Nanobody variants against a bacterial acyl carrier protein

The nanobody covered a largely helical face of a bacterial acyl carrier protein, where exposed hydrophobic side chains lay among acidic and basic ones. All structures and binding outcomes described here came from computational prediction, and none was measured.

Target sequence: MTPQDIREEILDILSDIAPDDDLSELQDDKSFREQMELDSMDFLDIVMELRKRHRIQIPEEDYPNLASMNSTVEYLEPRMKDIQKV

Starting nanobody (VHH) sequence: ELQLVESGGGLVQAGGSLTVSCAASGFTISNLQSGWSRQAPGKERELVAMILRSGSTLYADTVEGRFTISRDNAKNTLYLQMNSLKPEDTAMYYCVAYHLDIPDGIFVLTKYWGQGTQVTVSG

The two are predicted to dock like this:
């Protein structure tokens, strides 16, 4: 998956987790929690959806990389390089 | 006090079915991500099934299509329906619940474990 494909995948996950939030104006360099009403458990939801959809296992020490769109895409790109978007 | 108590384990023949249960007390099971892990003799504990707060489910590849996780919020109870059991499914099955907290930007994952229920598949 390309960085843009990864971004779209994360948006899809976020729309499932926070269906009432407007993601159309999400700023990629700001934290999700500055822009969305996410609680701490929502990050664990993201981790587990990535495991479900793409079999990606994110170690606990790497969870802080999921704080913003930019950091999430940067972390996932080398890990999703050979995965095809569905 | 937060407790998870498993039940329903036993001996079953290969190809058979079994349901294990996990009663939660001291917290609401639907507020956490919860699931089942198992540990066979001489092996590391592995995640078998998880149910997210949204109700979305995930399974280990080795059990997908055979096992079904479910949650009864009124009874505060988690279930694992195991079908088409194989000898390699023999393990201690642990209920687990996950709580993530981010105090001052520090990610703290806490795992709550039950005592386990033994499932033995002969065959």
């Amino acid at each position: 998956m390309t960085p843009q494909d990864i971004r779209e995948e994360i948006l899809d996950i976020l729309s499932d987790i926070a269906p009432d939030d407007d993601l159309s104006e999400l700023q990629d360099d700001k934290s999700f929690r500055e822009q969305m009403e996410l609680d701490s458990m929502d990050f664990l939801d993201i981790v587990m959806e990535l495991r479900k959809r793409h079999r990606i296992q994110i170690p606990e020490e790497d969870y802080p990389n999921l704080a913003s769109m930019n950091s999430t895409v940067e972390y996932l790109e080398p890990r999703m390089k050979d995965i095809q978007k569905v | 006090e937060l407790q998870l108590v498993e039940s329903g384990g036993g001996l079953v023949q290969a190809g058979g079915s079994l349901t294990v249960s996990c009663a939660a007390s001291g917290f609401t099971i639907s507020n956490l991500q919860s699931g089942w892990s198992r540990q066979a003799p001489g092996k590391e504990r592995e995640l078998v099934a998880m149910i997210l707060r949204s109700g979305s489910t995930l399974y280990a590849d080795t059990v997908e299509g055979r096992f079904t996780i479910s949650r009864d919020n009124a009874k505060n109870t988690l279930y694992l329906q195991m079908n088409s059991l194989k000898p390699e499914d023999t393990a201690m099955y642990y209920c687990v619940a996950y709580h993530l907290d981010i105090p001052d930007g520090i990610f703290v994952l806490t795992k709550y474990w039950g005592q386990g229920t033994q499932v033995t598949v002969s065959g």

Residues were numbered sequentially along each chain, not by an antibody scheme. Each variant was made from, and compared with, the best design so far, termed the incumbent.

For the F107S variant, predicted binding was far worse than for the starting design. In CDR3, the binder's F107 had rested against target F43, Y63 and P64, whereas the serine variant could not be placed reliably on the target. Serine was probably too small and polar to cover this hydrophobic patch.

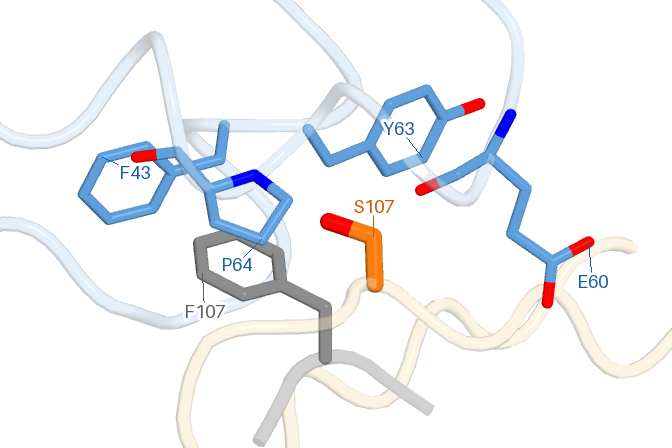
F107S laid onto the earlier design's pose beside target F43, E60, Y63 and P64, with the old side chain gray, the new one orange and target residues blue, as in all close-ups. Throughout, dashed lines are the polar contacts of just the one model drawn; the discussion ignores those that don't recur across predictions.

In the R53M variant, the modelled association was far weaker than in the incumbent. R53, in CDR2, had formed salt bridges with target D39, D42 and D45 while lying against M41. With methionine, no dependable binding geometry emerged. Methionine keeps much of arginine's length but none of its charge, which suggested that pairing with the acidic cluster mattered.

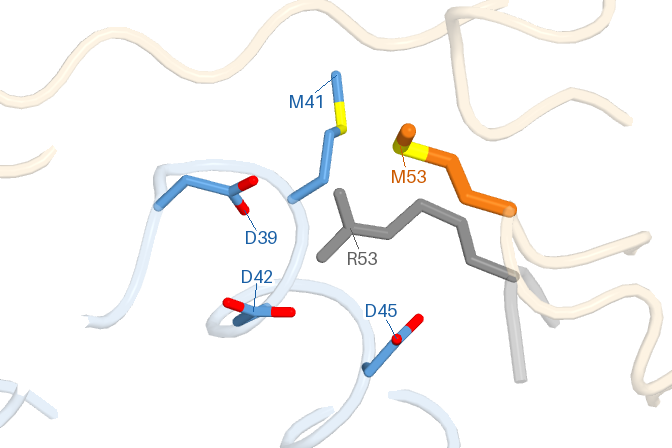
R53M with target D39, M41, D42 and D45.

With F107R, computed binding deteriorated sharply. The ring that had covered target F43, Y63 and P64 gave way to a flexible, charged side chain, and the complex became uncertain. Together with the serine result, this implied that the patch called for a nonpolar or aromatic surface, which length alone could not supply.

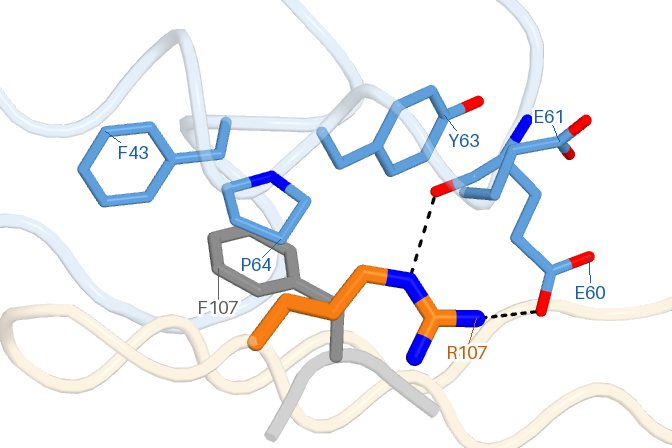
F107R with target F43, E60, E61, Y63 and P64.

L58F/F107Y seemed inconsequential for predicted binding and was not carried forward. The binder's Y107 retained the contacts with target F43, Y63 and P64, consistent with an aromatic ring being the useful feature. In CDR2, L58 had touched target M48 and K52, whereas F58 touched R51 and K52. Neighbouring contacts shifted in both directions: binder Q33 and M50 reached target M48, for example, while binder L47 left target R51. Neither mutation was tested alone, so offsetting effects remained possible.

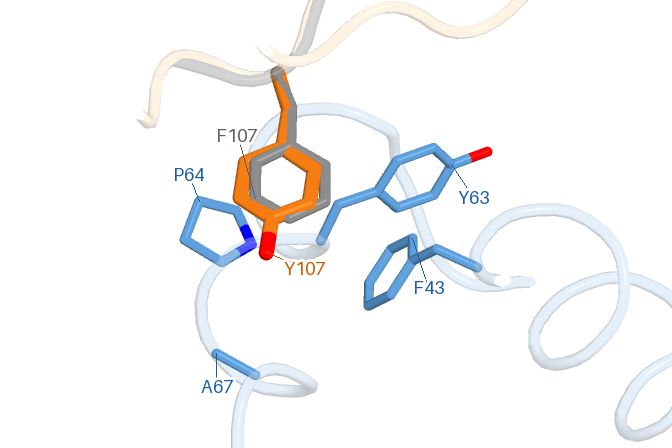
F107Y with target F43, Y63, P64 and A67.

In terms of predicted binding, S56D/L100R was a large step backward. S56 in CDR2 had hydrogen-bonded to target E49 and K52, and L100 in CDR3 had sat against target F43, L44 and Y63 with a backbone hydrogen bond to S40. The variant had no trustworthy placement. Aspartate may have been repelled by target E49, or arginine may have been ill suited to the hydrophobic patch, but the effects could not be separated.

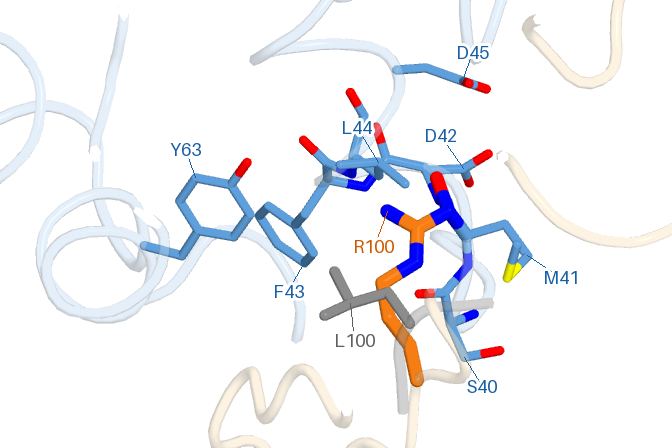
L100R with target S40, M41, D42, F43, L44, D45 and Y63.

The L32Y/S54R variant was predicted to bind better and became the incumbent. In CDR1, Y32 lay against target M41, as leucine had. In CDR2, S54 had made no lasting contact, whereas R54 reached target I17 and P19 and hydrogen-bonded to the backbone of D16. Binder Q33 also gained a hydrogen bond to the backbone of target M41, and binder L109 a backbone hydrogen bond to target E60. The longer reach at position 54 was a plausible explanation, although the gain belonged to the pair.

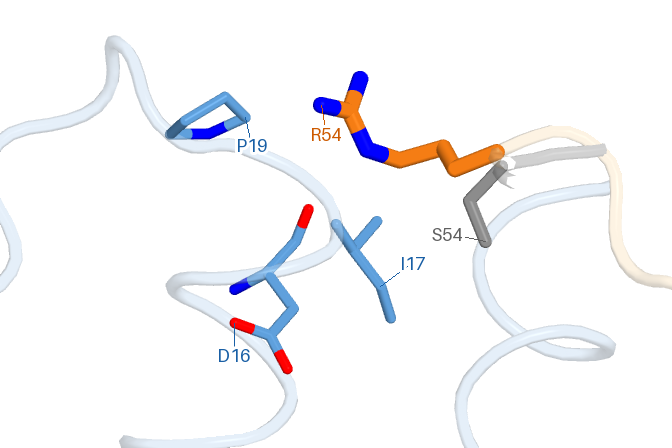
S54R with target D16, I17 and P19.

In the L100H/L109F variant, the computed interaction was much weaker than in the new incumbent. Both CDR3 leucines had touched target L44, with L100 also engaging target S40 and Y63, and L109 target E60. No convincing complex was obtained after their replacement. Rigid rings may have fitted poorly where branched aliphatic side chains had sat, though either mutation could have been responsible.

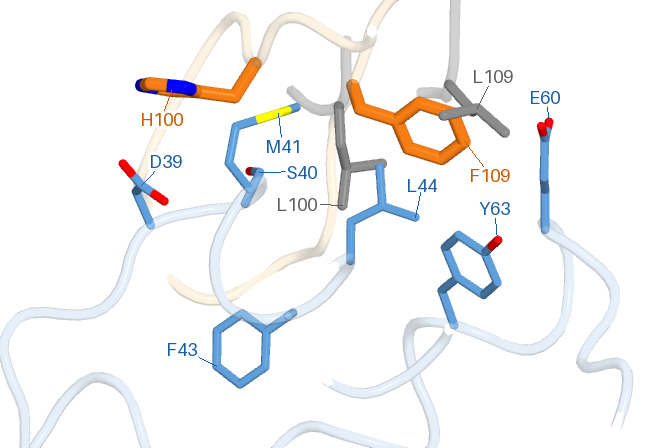
L100H/L109F with target D39, S40, M41, F43, L44, E60 and Y63.

With Y32F, predicted binding held steady, and the incumbent kept its tyrosine. Either ring rested on target M41, so the hydroxyl appeared to add little at this CDR1 position. Contacts from binder Y98 to target M48 and from binder L109 to target L44 disappeared without evident cost.

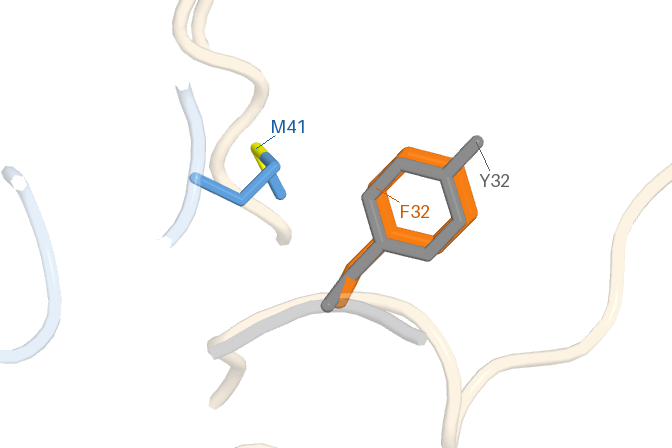
Y32F with target M41.

Placed in the incumbent, Q33N/T57W was unfavorable to modelled binding. In CDR1, the shorter N33 still touched target L44 and hydrogen-bonded to D45, but it only leaned on target M41, whose backbone Q33 had bonded. In CDR2, W57 preserved the backbone hydrogen bond to target K52, and its large ring added no contact. Binder Y32, L52 and L58 lost their packing with target M41, E49 and R51, respectively. These losses may have outweighed new salt bridges from binder R54 to target D42 and D45, but could not be assigned to either mutation.

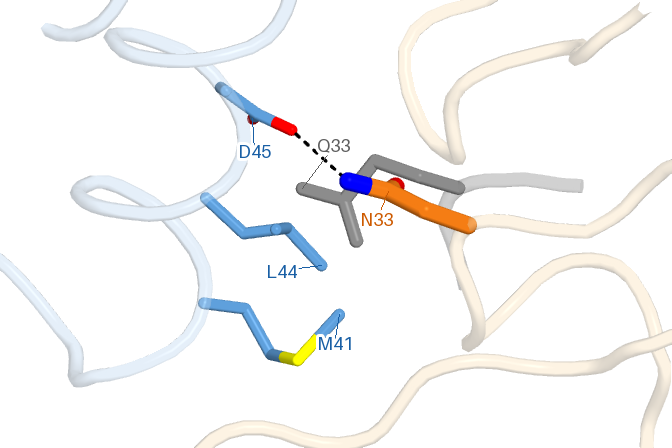
Q33N with target M41, L44 and D45.

V108R was neither a gain nor a loss in expected binding and was not retained. This CDR3 residue only grazed target E60, whether valine or arginine. A positive charge near an acidic residue evidently offered little when no salt bridge formed.

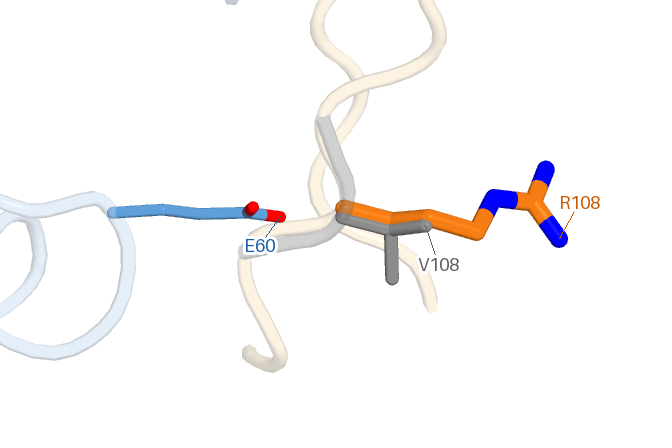
V108R with target E60.

For the L100G variant, binding was predicted to be far worse. The binder's leucine had contacted target L44 and Y63 and made a backbone hydrogen bond to S40, while the glycine variant found no reliable position. Glycine can in principle make the same backbone bond, so lost packing or a more flexible CDR3 was the likelier cause. The earlier arginine and histidine variants, although each carried another mutation, also fitted a preference for leucine.

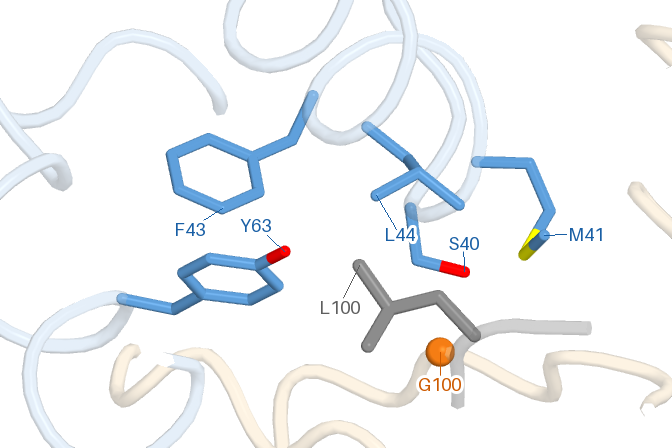
L100G with target S40, M41, F43, L44 and Y63.

In the R54N/L58Q variant, the predicted hold on the target was far weaker. Binder N54 kept none of arginine's contacts with target D16, I17 and P19. Binder L58 had by now been lying across target M48, R51 and K52, whereas Q58 packed only against K52 and hydrogen-bonded to the backbone of M48. Binder L47, S56 and Y98 also lost contacts with target R51, E49 and M48, respectively. Shorter reach at one CDR2 position and less nonpolar surface at the other may both have contributed.

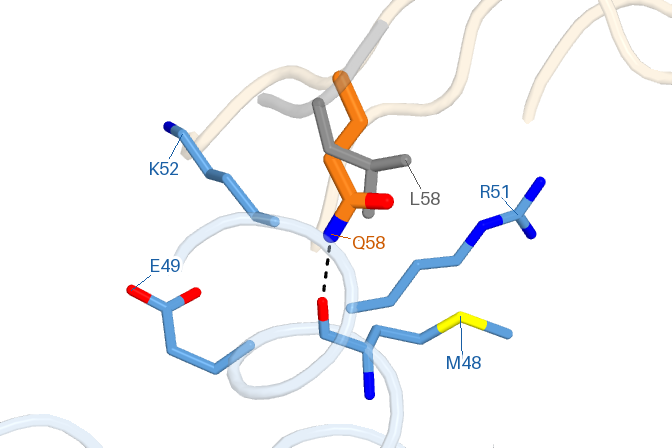
L58Q with target M48, E49, R51 and K52.

With L52K, modelled binding deteriorated greatly. L52 in CDR2 had lain against target M48 and E49, and the lysine variant yielded no credible arrangement. Although target E49 offered an opposite charge, the position seemed to serve mainly for nonpolar packing, where burying a charged amine would be costly.

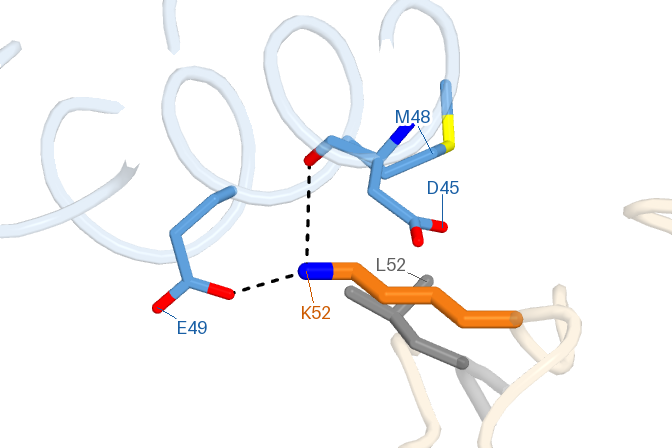
L52K with target D45, M48 and E49.

S56M was unfavorable to computed binding. The binder's serine had hydrogen-bonded to target E49 and K52, whereas methionine simply packed against these residues and M48. Binder L47 and L52 lost contact with target R51 and E49, and framework E64 lost its salt bridge to target R55. New salt bridges from binder R54 to target D45 and from binder K111 to target E60 did not make up the difference. A small hydroxyl side chain appeared better suited to this charged spot.

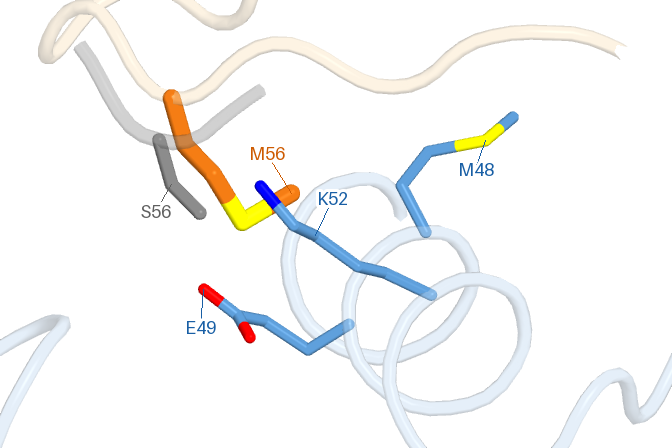
S56M with target M48, E49 and K52.

In terms of predicted binding, R54Y was an improvement, and the variant became the incumbent. The binder's arginine had bonded to the backbone of target D16 and touched I17 and P19. Tyrosine instead lay across target D16, I17, D45 and E49 and hydrogen-bonded to E49. Binder L52 gained contact with target D45, while binder R53 lost its salt bridge to that residue and binder Y98 left target M48. Despite the acidic surroundings, a broad ring with a hydrogen-bonding tip seemed more useful here than a positive charge.

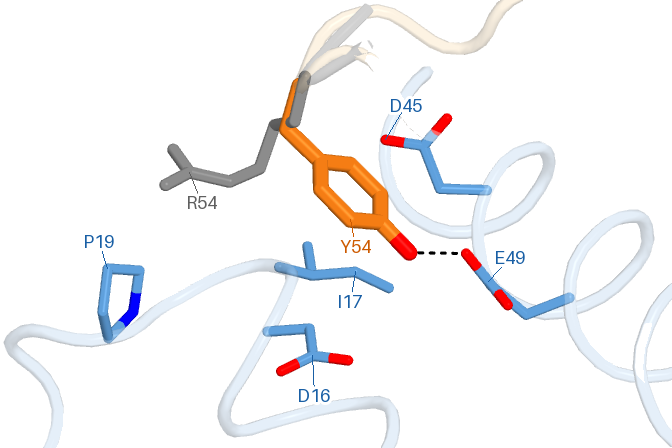
R54Y with target D16, I17, P19, D45 and E49.

The Y54D variant was predicted to bind far worse. It removed the ring that had spanned target D16, I17, D45 and E49, and the nanobody could no longer be positioned with confidence. A short carboxylate would probably both forfeit that packing and be repelled by the target's acidic residues.

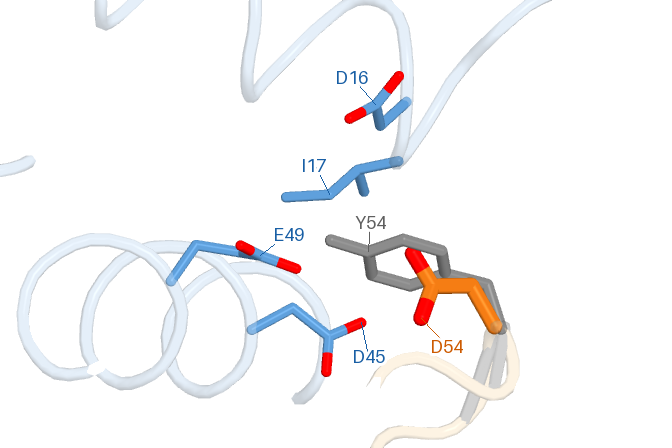
Y54D laid onto the earlier design's pose, with target D16, I17, D45 and E49.

In the Q33V variant, the modelled association was stronger than in the incumbent, and the mutation was kept. Q33 in CDR1 had hydrogen-bonded to target D45 and the backbone of M41 while touching L44 and D45. Valine gave up those bonds and settled against target L44 and M48. Binder R53 regained its salt bridge to target D45, binder Y98 returned to target M48, and binder Y59 added a backbone hydrogen bond to target R55. Binder Y32 and M50 lost contact with target M41 and M48, respectively. A compact nonpolar side chain appeared to suit this site better than an amide, and may have freed target D45 to pair with binder R53.

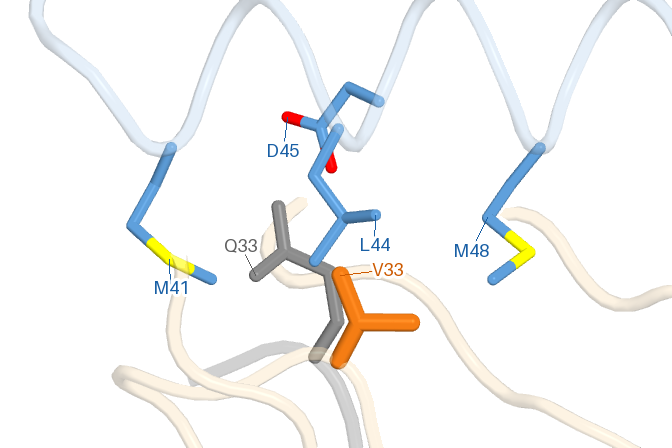
Q33V with target M41, L44, D45 and M48.

The best design of the series carried L32Y/Q33V/S54Y relative to the start. Its predicted binding was far better than that of the starting nanobody, and its interface was modelled with moderate confidence.

Final nanobody sequence: ELQLVESGGGLVQAGGSLTVSCAASGFTISNYVSGWSRQAPGKERELVAMILRYGSTLYADTVEGRFTISRDNAKNTLYLQMNSLKPEDTAMYYCVAYHLDIPDGIFVLTKYWGQGTQVTVSG

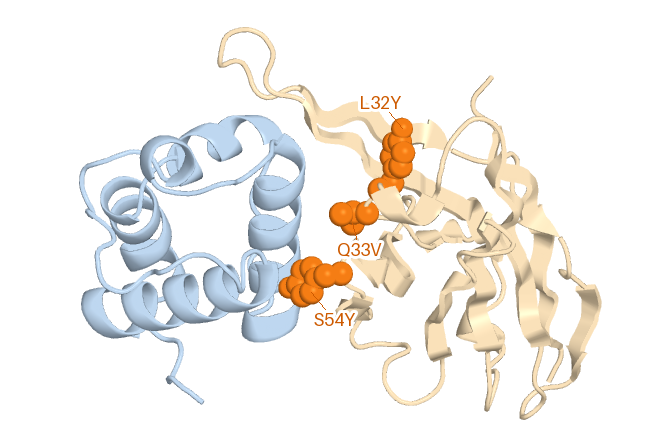
The whole final complex, with the target pale blue, the binder pale orange and the side chains that differ from the start as orange spheres.

Overall, the predictions favored a binder that covered the target's F43, L44, M48, Y63 and P64 with nonpolar side chains. On the binder, this meant valine at 33, leucine at 52 and 100, and an aromatic ring at 107. Leucines at 58 and 109 belonged to the same packing surface but were changed only alongside other mutations, and Y98 and I102 made contacts that were never tested by substitution. Around this surface, the predictions favored arginine at binder position 53 for target D39, D42 and D45, tyrosine at 54 to span target D16, I17, D45 and E49, and a small hydrogen-bonding serine at 56 for target E49 and K52. Binder position 32 accepted tyrosine or phenylalanine, and position 108 valine or arginine.

The predictions disfavored a charge at binder positions 52 and 107, and probably at 100, as well as very small residues at 100 and 107. They also argued against removing the charge at 53, placing an acid at 54 or replacing the hydroxyl at 56 with a longer nonpolar side chain. Although this face of the target was rich in acidic residues, positive charge appeared most useful where it formed direct salt bridges, and it was a poor substitute for hydrophobic packing.